Mutating a minibinder against a phosphotyrosine protein phosphatase

The starting design is a 68-residue helical minibinder that rests its third and fourth helices against a phosphotyrosine protein phosphatase from Eubacteriales.

Target sequence: MKKYDKLIFVDSDDTDRAPMASAIMQKKYLLSPLKVCSRGLVVLFPEPVNQKAEAVLVSNGLTAKEHAATQLSQEDISGKVLLLTMEEAQKEKIRTGYTNALNVYTIAEYTGVSEDVAPLYGAPLSAYGKCYETLEALINRLVIQLNEEELKK

Starting design: PSPVEQIEAELGRRGSPRARELMRETREYLANNSEIAKIVLELVLRLDPEGIERLMERLYERMRRDQQ

Backbone model:
């Protein structure tokens, strides 16, 4: 029996880091496929992915053009859902604002890396490119870890 | 050496007969899917022989499903 059936990347507003991570993850090879999406902690409108984020995704053969920012809800959460946040404060907001959030981690802590994914407030295109590289490196580690966990049954 | 060649070498050293058989069945699939082969190699290098056998069984099942 697989440990998770869904992976949710969580950011504050679901317009840049989380949808980029989701797009990258959806192309990775998993022994047991996961449903993958992203959510925001505070979403006022179903905004599309940030234009600079989409540009970086497209330059890497990916896209999130169908993405609409979506509020994390209590119904998203179960024991089979893995929640990976960009930053520690977001993890703590989930733990205090939701019930049964048993599998909540920062992506950094889950993958054994010391630094969280930096925010992109007003950042230039080059910072979006660097964020993509950081997310892809973390997701490559995540993929190995998830596949290893799947084999330990 | 290529990821496929490295997987074969490691299975030769530590793989069960079943894992080696499954490698023969999946070799072309891995050769045609280099990103999958890189992930499989990294897993083979981390797993014990029982884990390697399970990995190869799961890879074979996924290959068959993808080909349907």
């Amino acid at each position: 029996m697989k440990k998770y059936d869904k992976l949710i990347f969580v950011d504050s507003d679901d317009t840049d880091r989380a949808p980029m991570a989701s797009a990258i993850m959806q192309k990775k090879y998993l022994l047991s496929p996961l449903k993958v999406c992203s959510r925001g902690l505070v979403v006022l409108f179903p905004e599309p992915v940030n234009q600079k984020a989409e540009a970086v995704l497209v330059s890497n053969g990916l896209t999130a053009k169908e993405h609409a920012a979506t509020q994390l809800s209590q119904e998203d959460i179960s024991g089979k859902v893995l929640l990976l946040t960009m930053e520690e404060a977001q993890k703590e907001k989930i733990r205090t604002g939701y019930t049964n959030a048993l599998n909540v981690y920062t992506i950094a802590e889950y993958t054994g890396v010391s630094e969280d994914v930096a925010p992109l407030y007003g950042a230039p295109l080059s910072a979006y490119g660097k964020c993509y590289e950081t997310l892809e490196a973390l997701i490559n580690r995540l993929v190995i870890q998830l596949n290893e966990e799947e084999l330990k049954k | 050496p290529s990821p496929v060649e490295q997987i074969e070498a490691e299975l030769g050293r530590r793989g069960s007969p079943r894992a080696r058989e499954l490698m023969r069945e999946t070799r072309e699939y891995l050769a045609n899917n280099s990103e999958i082969a890189k992930i499989v190699l990294e897993l083979v290098l981390r797993l014990d022989p029982e884990g390697i056998e399970r990995l190869m069984e799961r890879l074979y099942e996924r290959m068959r499903r993808d080909q349907q």

Every structure and binding outcome here is computed, and none comes from a measurement. Target residues are always labelled as such; all others belong to the binder.

On helix 3, I36 and I39 lie against target Y29, while E42, L43 and R46 gather around target I144. On helix 4, L55 touches target L31 and L151, and R62 reaches the loop running from target Y29 to P33. R46 and R58 form salt bridges with target E148 and E150, respectively. Each round mutates the working design, the best so far, beginning with this one.

1. I36Y and L43G alter helix 3, where I36 touches target Y29 and L43 meets target I144, N147 and E148. Is binding tightened or loosened? Prediction: loosened, by the look of it. The variant has no reliable placement on the target. Glycine removes a packing side chain and may weaken the helix, but the tyrosine could also contribute.

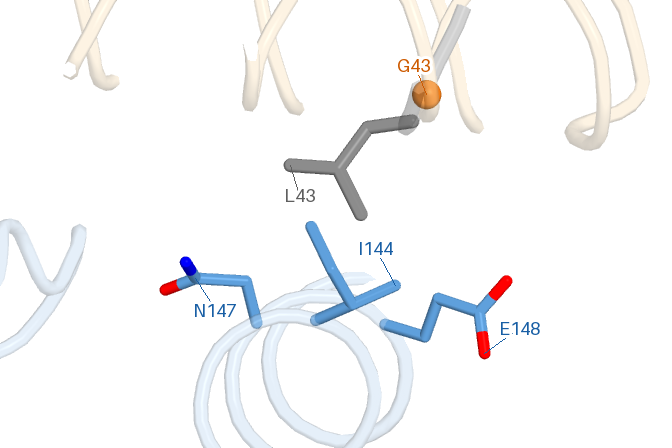
L43G near target I144, N147 and E148, overlaid on the earlier pose, with the old side chain gray, the new one orange and target residues blue. In every panel, a dashed line is a polar contact in that particular model; some don't hold up in repeat predictions, and the text doesn't count them.

2. R54M replaces a helix 4 arginine that only grazes target L151 and K153. What is the binding outcome? Prediction: greatly impaired binding. No convincing bound arrangement emerges, and the arginine's faint contacts do not explain so large a loss.

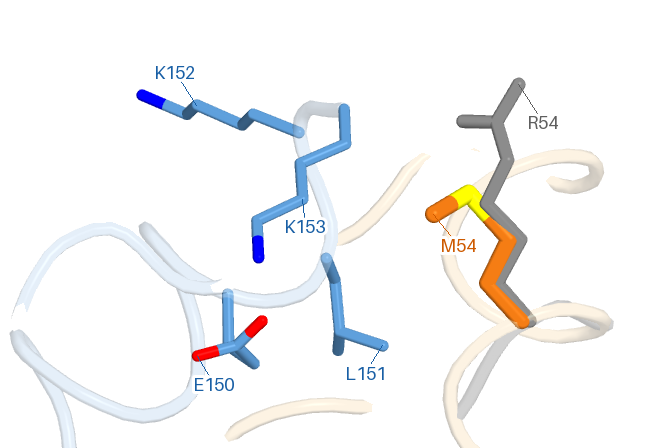
R54M, overlaid on the earlier pose, near target E150, L151, K152 and K153.

3. L55A and R58T shorten two helix 4 residues. L55 sits against target L31 and L151, while R58 hydrogen-bonds to target L31 and S32 and pairs with target E150. Which way does affinity shift? Prediction: downward; it likely drops steeply. The binder's position becomes uncertain, plausibly because nonpolar packing and a salt bridge are removed together.

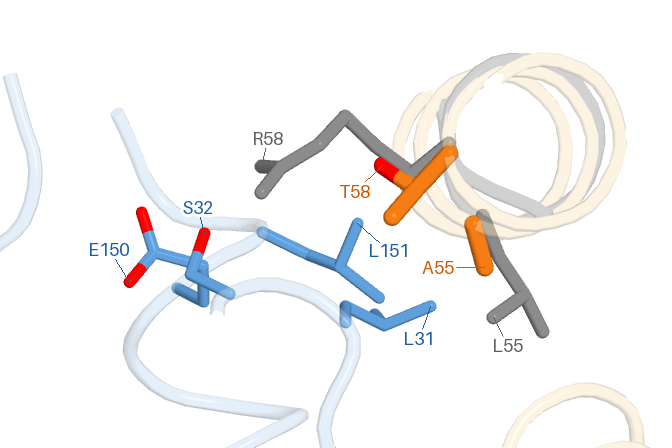
R58T and L55A, overlaid on the earlier pose, near target L31, S32, E150 and L151.

4. I36E puts a charge where isoleucine leans on target Y29. Is the binder improved? Prediction: it appears not; little changes. Glutamate keeps the contact, suggesting that isoleucine is not essential here. Elsewhere, R54 now lies close to the similarly charged target K153.

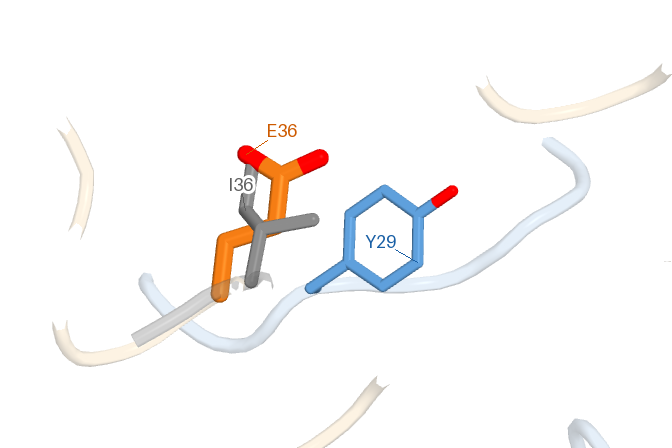
I36E beside target Y29.

5. K38E on helix 3 and M63Y on helix 4 change residues with no consistent target contact. Is binding tightened or loosened? Prediction: seemingly neither. The replacements also make no lasting contact, which probably explains the tolerance.

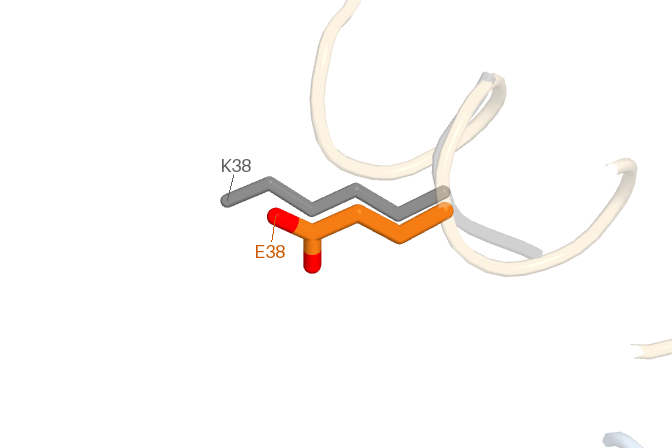
K38E, with no target residue near enough to be drawn.

6. L59F enlarges a helix 4 residue that just brushes target Y29. What is the binding outcome? Prediction: greatly improved binding. F59 settles against that tyrosine, probably because its ring spans a gap that leucine leaves. R58 gains contact with target L151 while L47 loses it; the L43 contact with target E148 and the R58 hydrogen bond to target L31 also go. L59F is carried into the working design.

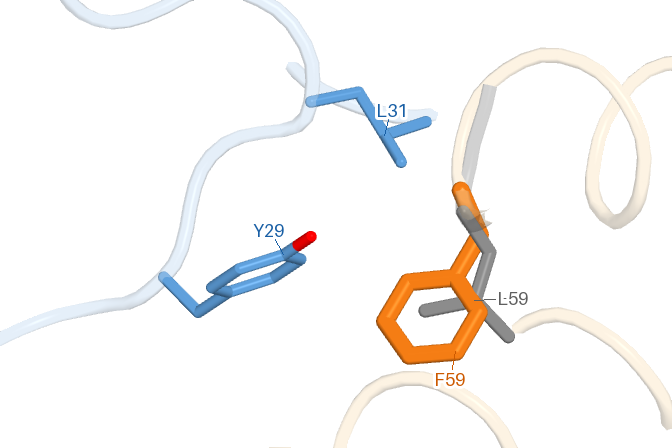
L59F beside target Y29 and L31.

7. L43F puts a ring on helix 3 where leucine fits against target I144 and N147. Which way does affinity shift? Prediction: downward; it likely falls sharply. The complex cannot be modelled with confidence. The space against this target helix may be too tight for phenylalanine.

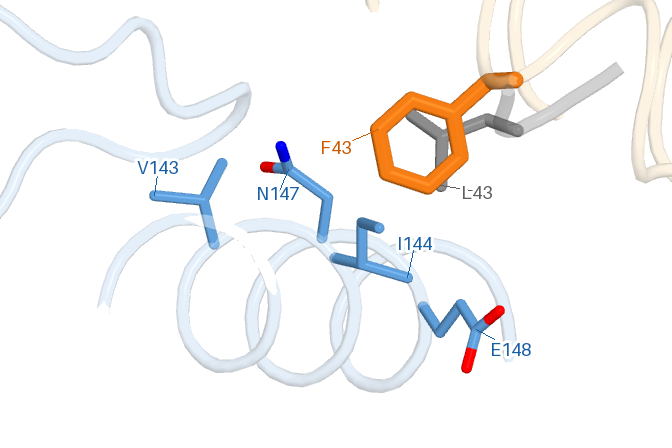
L43F near target V143, I144, N147 and E148.

8. R54F replaces an arginine that, in the working design, hydrogen-bonds to the backbone of target L151. Is the binder improved? Prediction: it appears not; binding worsens. F54 rests on target L151 and F59 adds contact with target L31, but this packing seemingly cannot make up for the arginine's charge or hydrogen bonding.

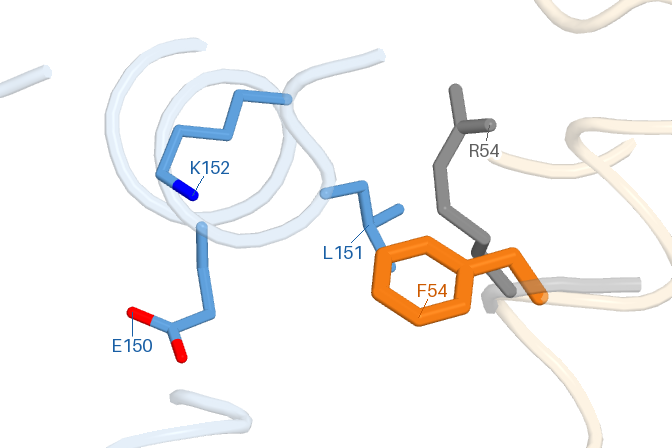
R54F near target E150, L151 and K152.

9. I36M and E42M change helix 3 residues that touch target Y29 and I144, respectively. Is binding tightened or loosened? Prediction: loosened, it seems. Both methionines keep those contacts, and target K28 gains a salt bridge with E35 and packing from I39. These contacts do not account for the decline.

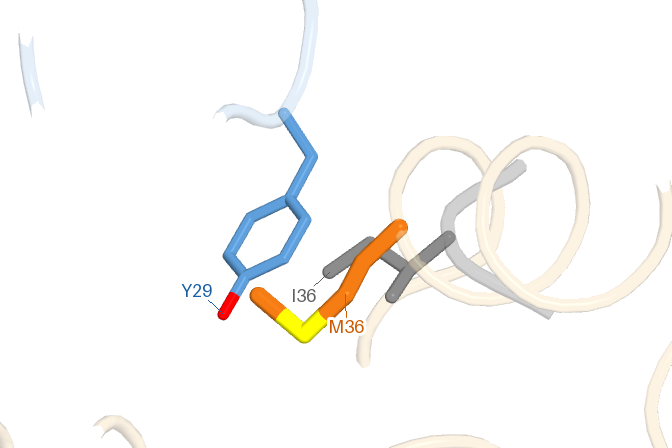
I36M beside target Y29.

10. L55M swaps the leucine lying against target L31 and L151 for an unbranched side chain. What is the binding outcome? Prediction: impaired binding. M55 retains only target L151, suggesting that leucine's compact, branched shape bridges the two better.

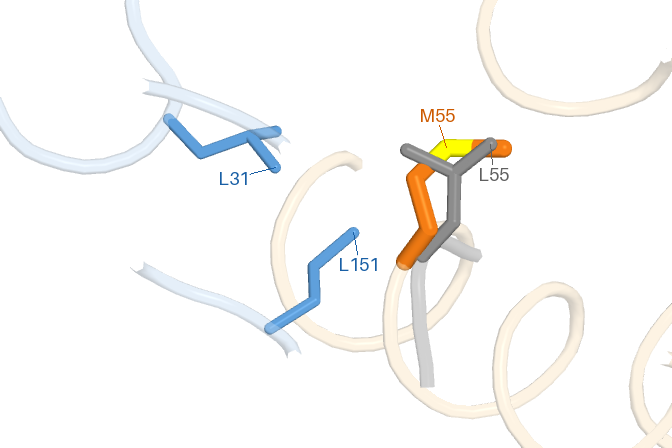
L55M near target L31 and L151.

11. T26V changes a helix 2 residue with no regular target contact, and F59V removes the ring resting on target Y29. Which way does affinity shift? Prediction: downward, likely by a lot. V26 stays off the interface and V59 hardly reaches the tyrosine. R58 regains a hydrogen bond to target L31, but both it and R62 lose packing. Losing the ring is a plausible cause in this setting, though it is not tested alone.

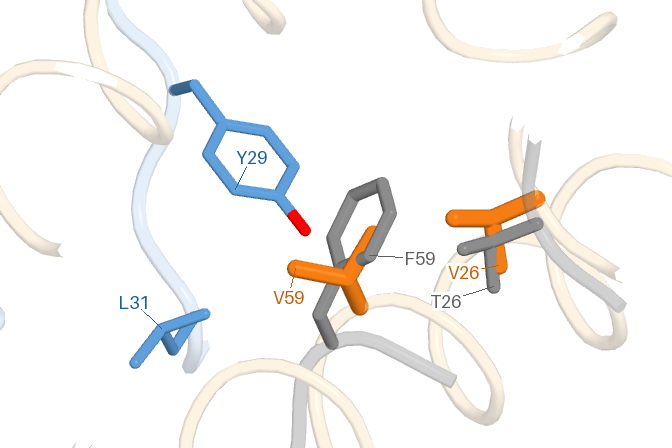
F59V and T26V, with target Y29 and L31.

12. F59V and R62Y replace two residues that press on target Y29; R62 also touches target P33 and hydrogen-bonds to the backbone of target L30. Is the binder improved? Prediction: it appears not; binding worsens greatly. V59 merely skims target Y29, Y62 keeps only that contact, and L55 loses target L31. New packing by I39, L43 and L47 apparently cannot offset a poorer hold on the target loop.

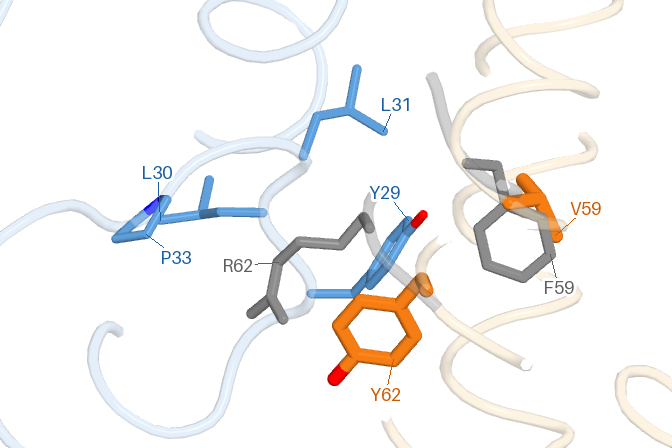
R62Y and F59V near target Y29, L30, L31 and P33.

13. R62L alone replaces the arginine that engages target Y29, L30 and P33. Is binding tightened or loosened? Prediction: much loosened, by the look of it. L62 touches target L31 instead, and R58 trades its salt bridge for a backbone hydrogen bond to target L31. The loop probably needs arginine's reach and hydrogen-bonding tip, which leucine lacks.

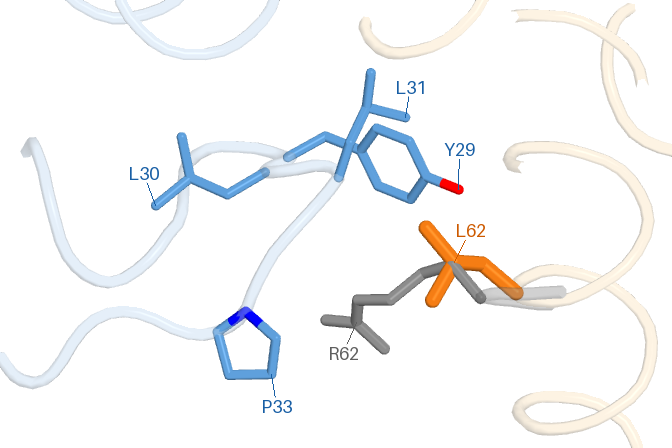
R62L near target Y29, L30, L31 and P33.

14. L43I reshapes the residue against target I144 and N147, while R58F replaces the arginine that touches target L31 and L151 and pairs with target E150. What is the binding outcome? Prediction: severely impaired binding. No dependable docked structure results. Phenylalanine cannot form the salt bridge and isoleucine may fit poorly, but their effects cannot be separated.

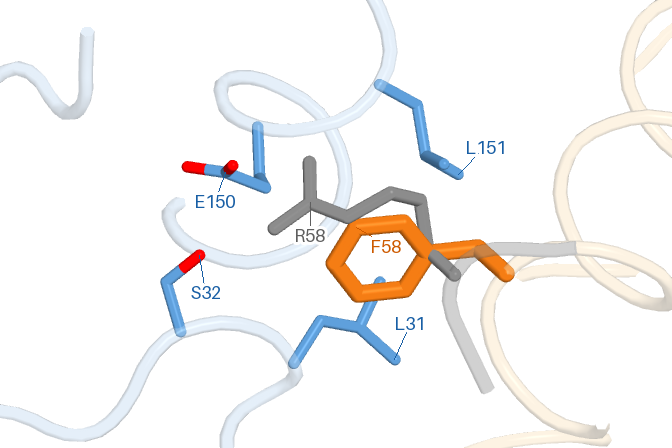
R58F near target L31, S32, E150 and L151.

15. I36A and F59V shrink two side chains that both lie against target Y29. Which way does affinity shift? Prediction: upward; affinity likely rises. A36 still touches target Y29, while V59 only grazes target Y29 and L31. The binder's own Y29, on helix 2, now packs against and hydrogen-bonds to target Y29, and E35 forms a salt bridge with target K28. Since F59V accompanies large losses in rounds 11 and 12, alanine may be making room for this arrangement, though it is never tested alone. Both mutations enter the working design.

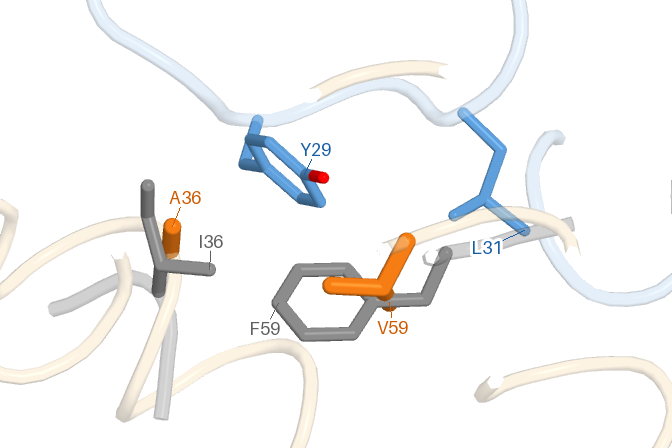
F59V and I36A near target Y29 and L31.

16. I39R and L55D introduce charges where I39 meets target Y29 and V143, and L55 meets target L31 and L151. Is the binder improved? Prediction: it appears not; binding becomes far worse. The binder finds no trustworthy position, probably because burying charge against these largely nonpolar patches is costly.

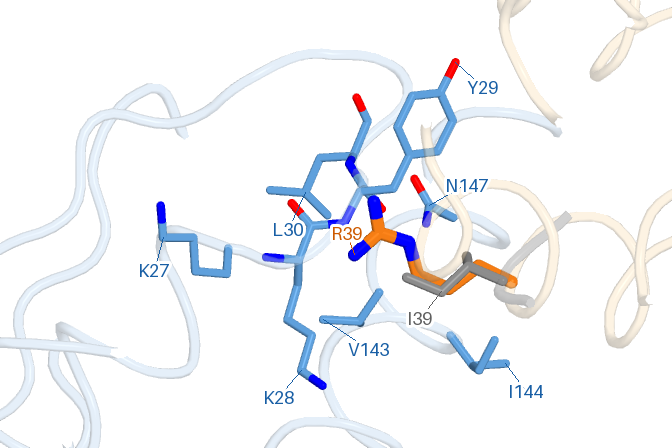
I39R, overlaid on the earlier pose, near target K27, K28, Y29, L30, V143, I144 and N147.

17. Y29M removes the binder tyrosine that hydrogen-bonds to target Y29, and L55W enlarges the residue against target L31 and L151. Is binding tightened or loosened? Prediction: greatly loosened, it seems. M29 scarcely reaches target Y29, while W55 keeps both contacts and adds target N147. V40, L47 and R62 lose packing on target Y29, L151 and P33, respectively. The missing tyrosine, crowding by tryptophan, or both may be responsible.

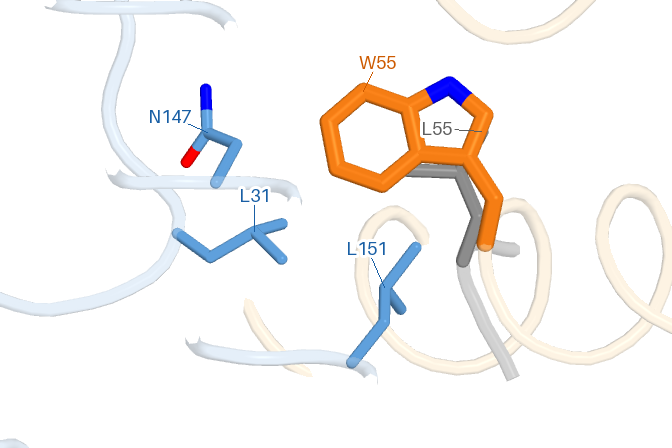
L55W near target L31, N147 and L151.

The best design overall comes from round 15. It differs from the start by I36A and L59V and is predicted to bind far better, with a confidently modelled interface.

Final design: PSPVEQIEAELGRRGSPRARELMRETREYLANNSEAAKIVLELVLRLDPEGIERLMERVYERMRRDQQ

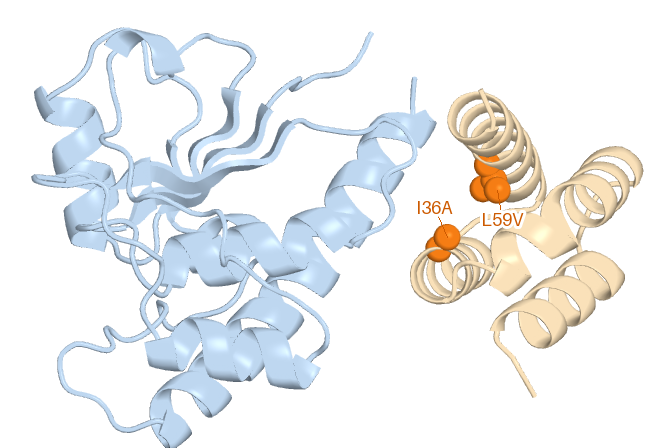
The final complex, with the target pale blue, the binder pale orange and the side chains changed by I36A and L59V as orange spheres.

The predictions favor a binder that closely surrounds target Y29, either with phenylalanine at 59 or, better, with the smaller A36 and V59 alongside binder Y29, I39 and V40. They also favor medium-sized nonpolar side chains across the rest of the site: I39 on target V143, L43 on target I144 and N147, and L55 across target L31 and L151.

Around this packing, the favored design uses arginines at 54 and 62 to hydrogen-bond to the target backbone, while E35, R46 and R58 pair with target K28, E148 and E150, respectively. Positions 38 and 63 appear tolerant. The predictions argue against a ring at 43, replacing the leucine at 55, and nonpolar substitutes at 54 or 62. On the weaker evidence of paired mutations, they also discourage a charge at 39 and the loss of R58 or binder Y29.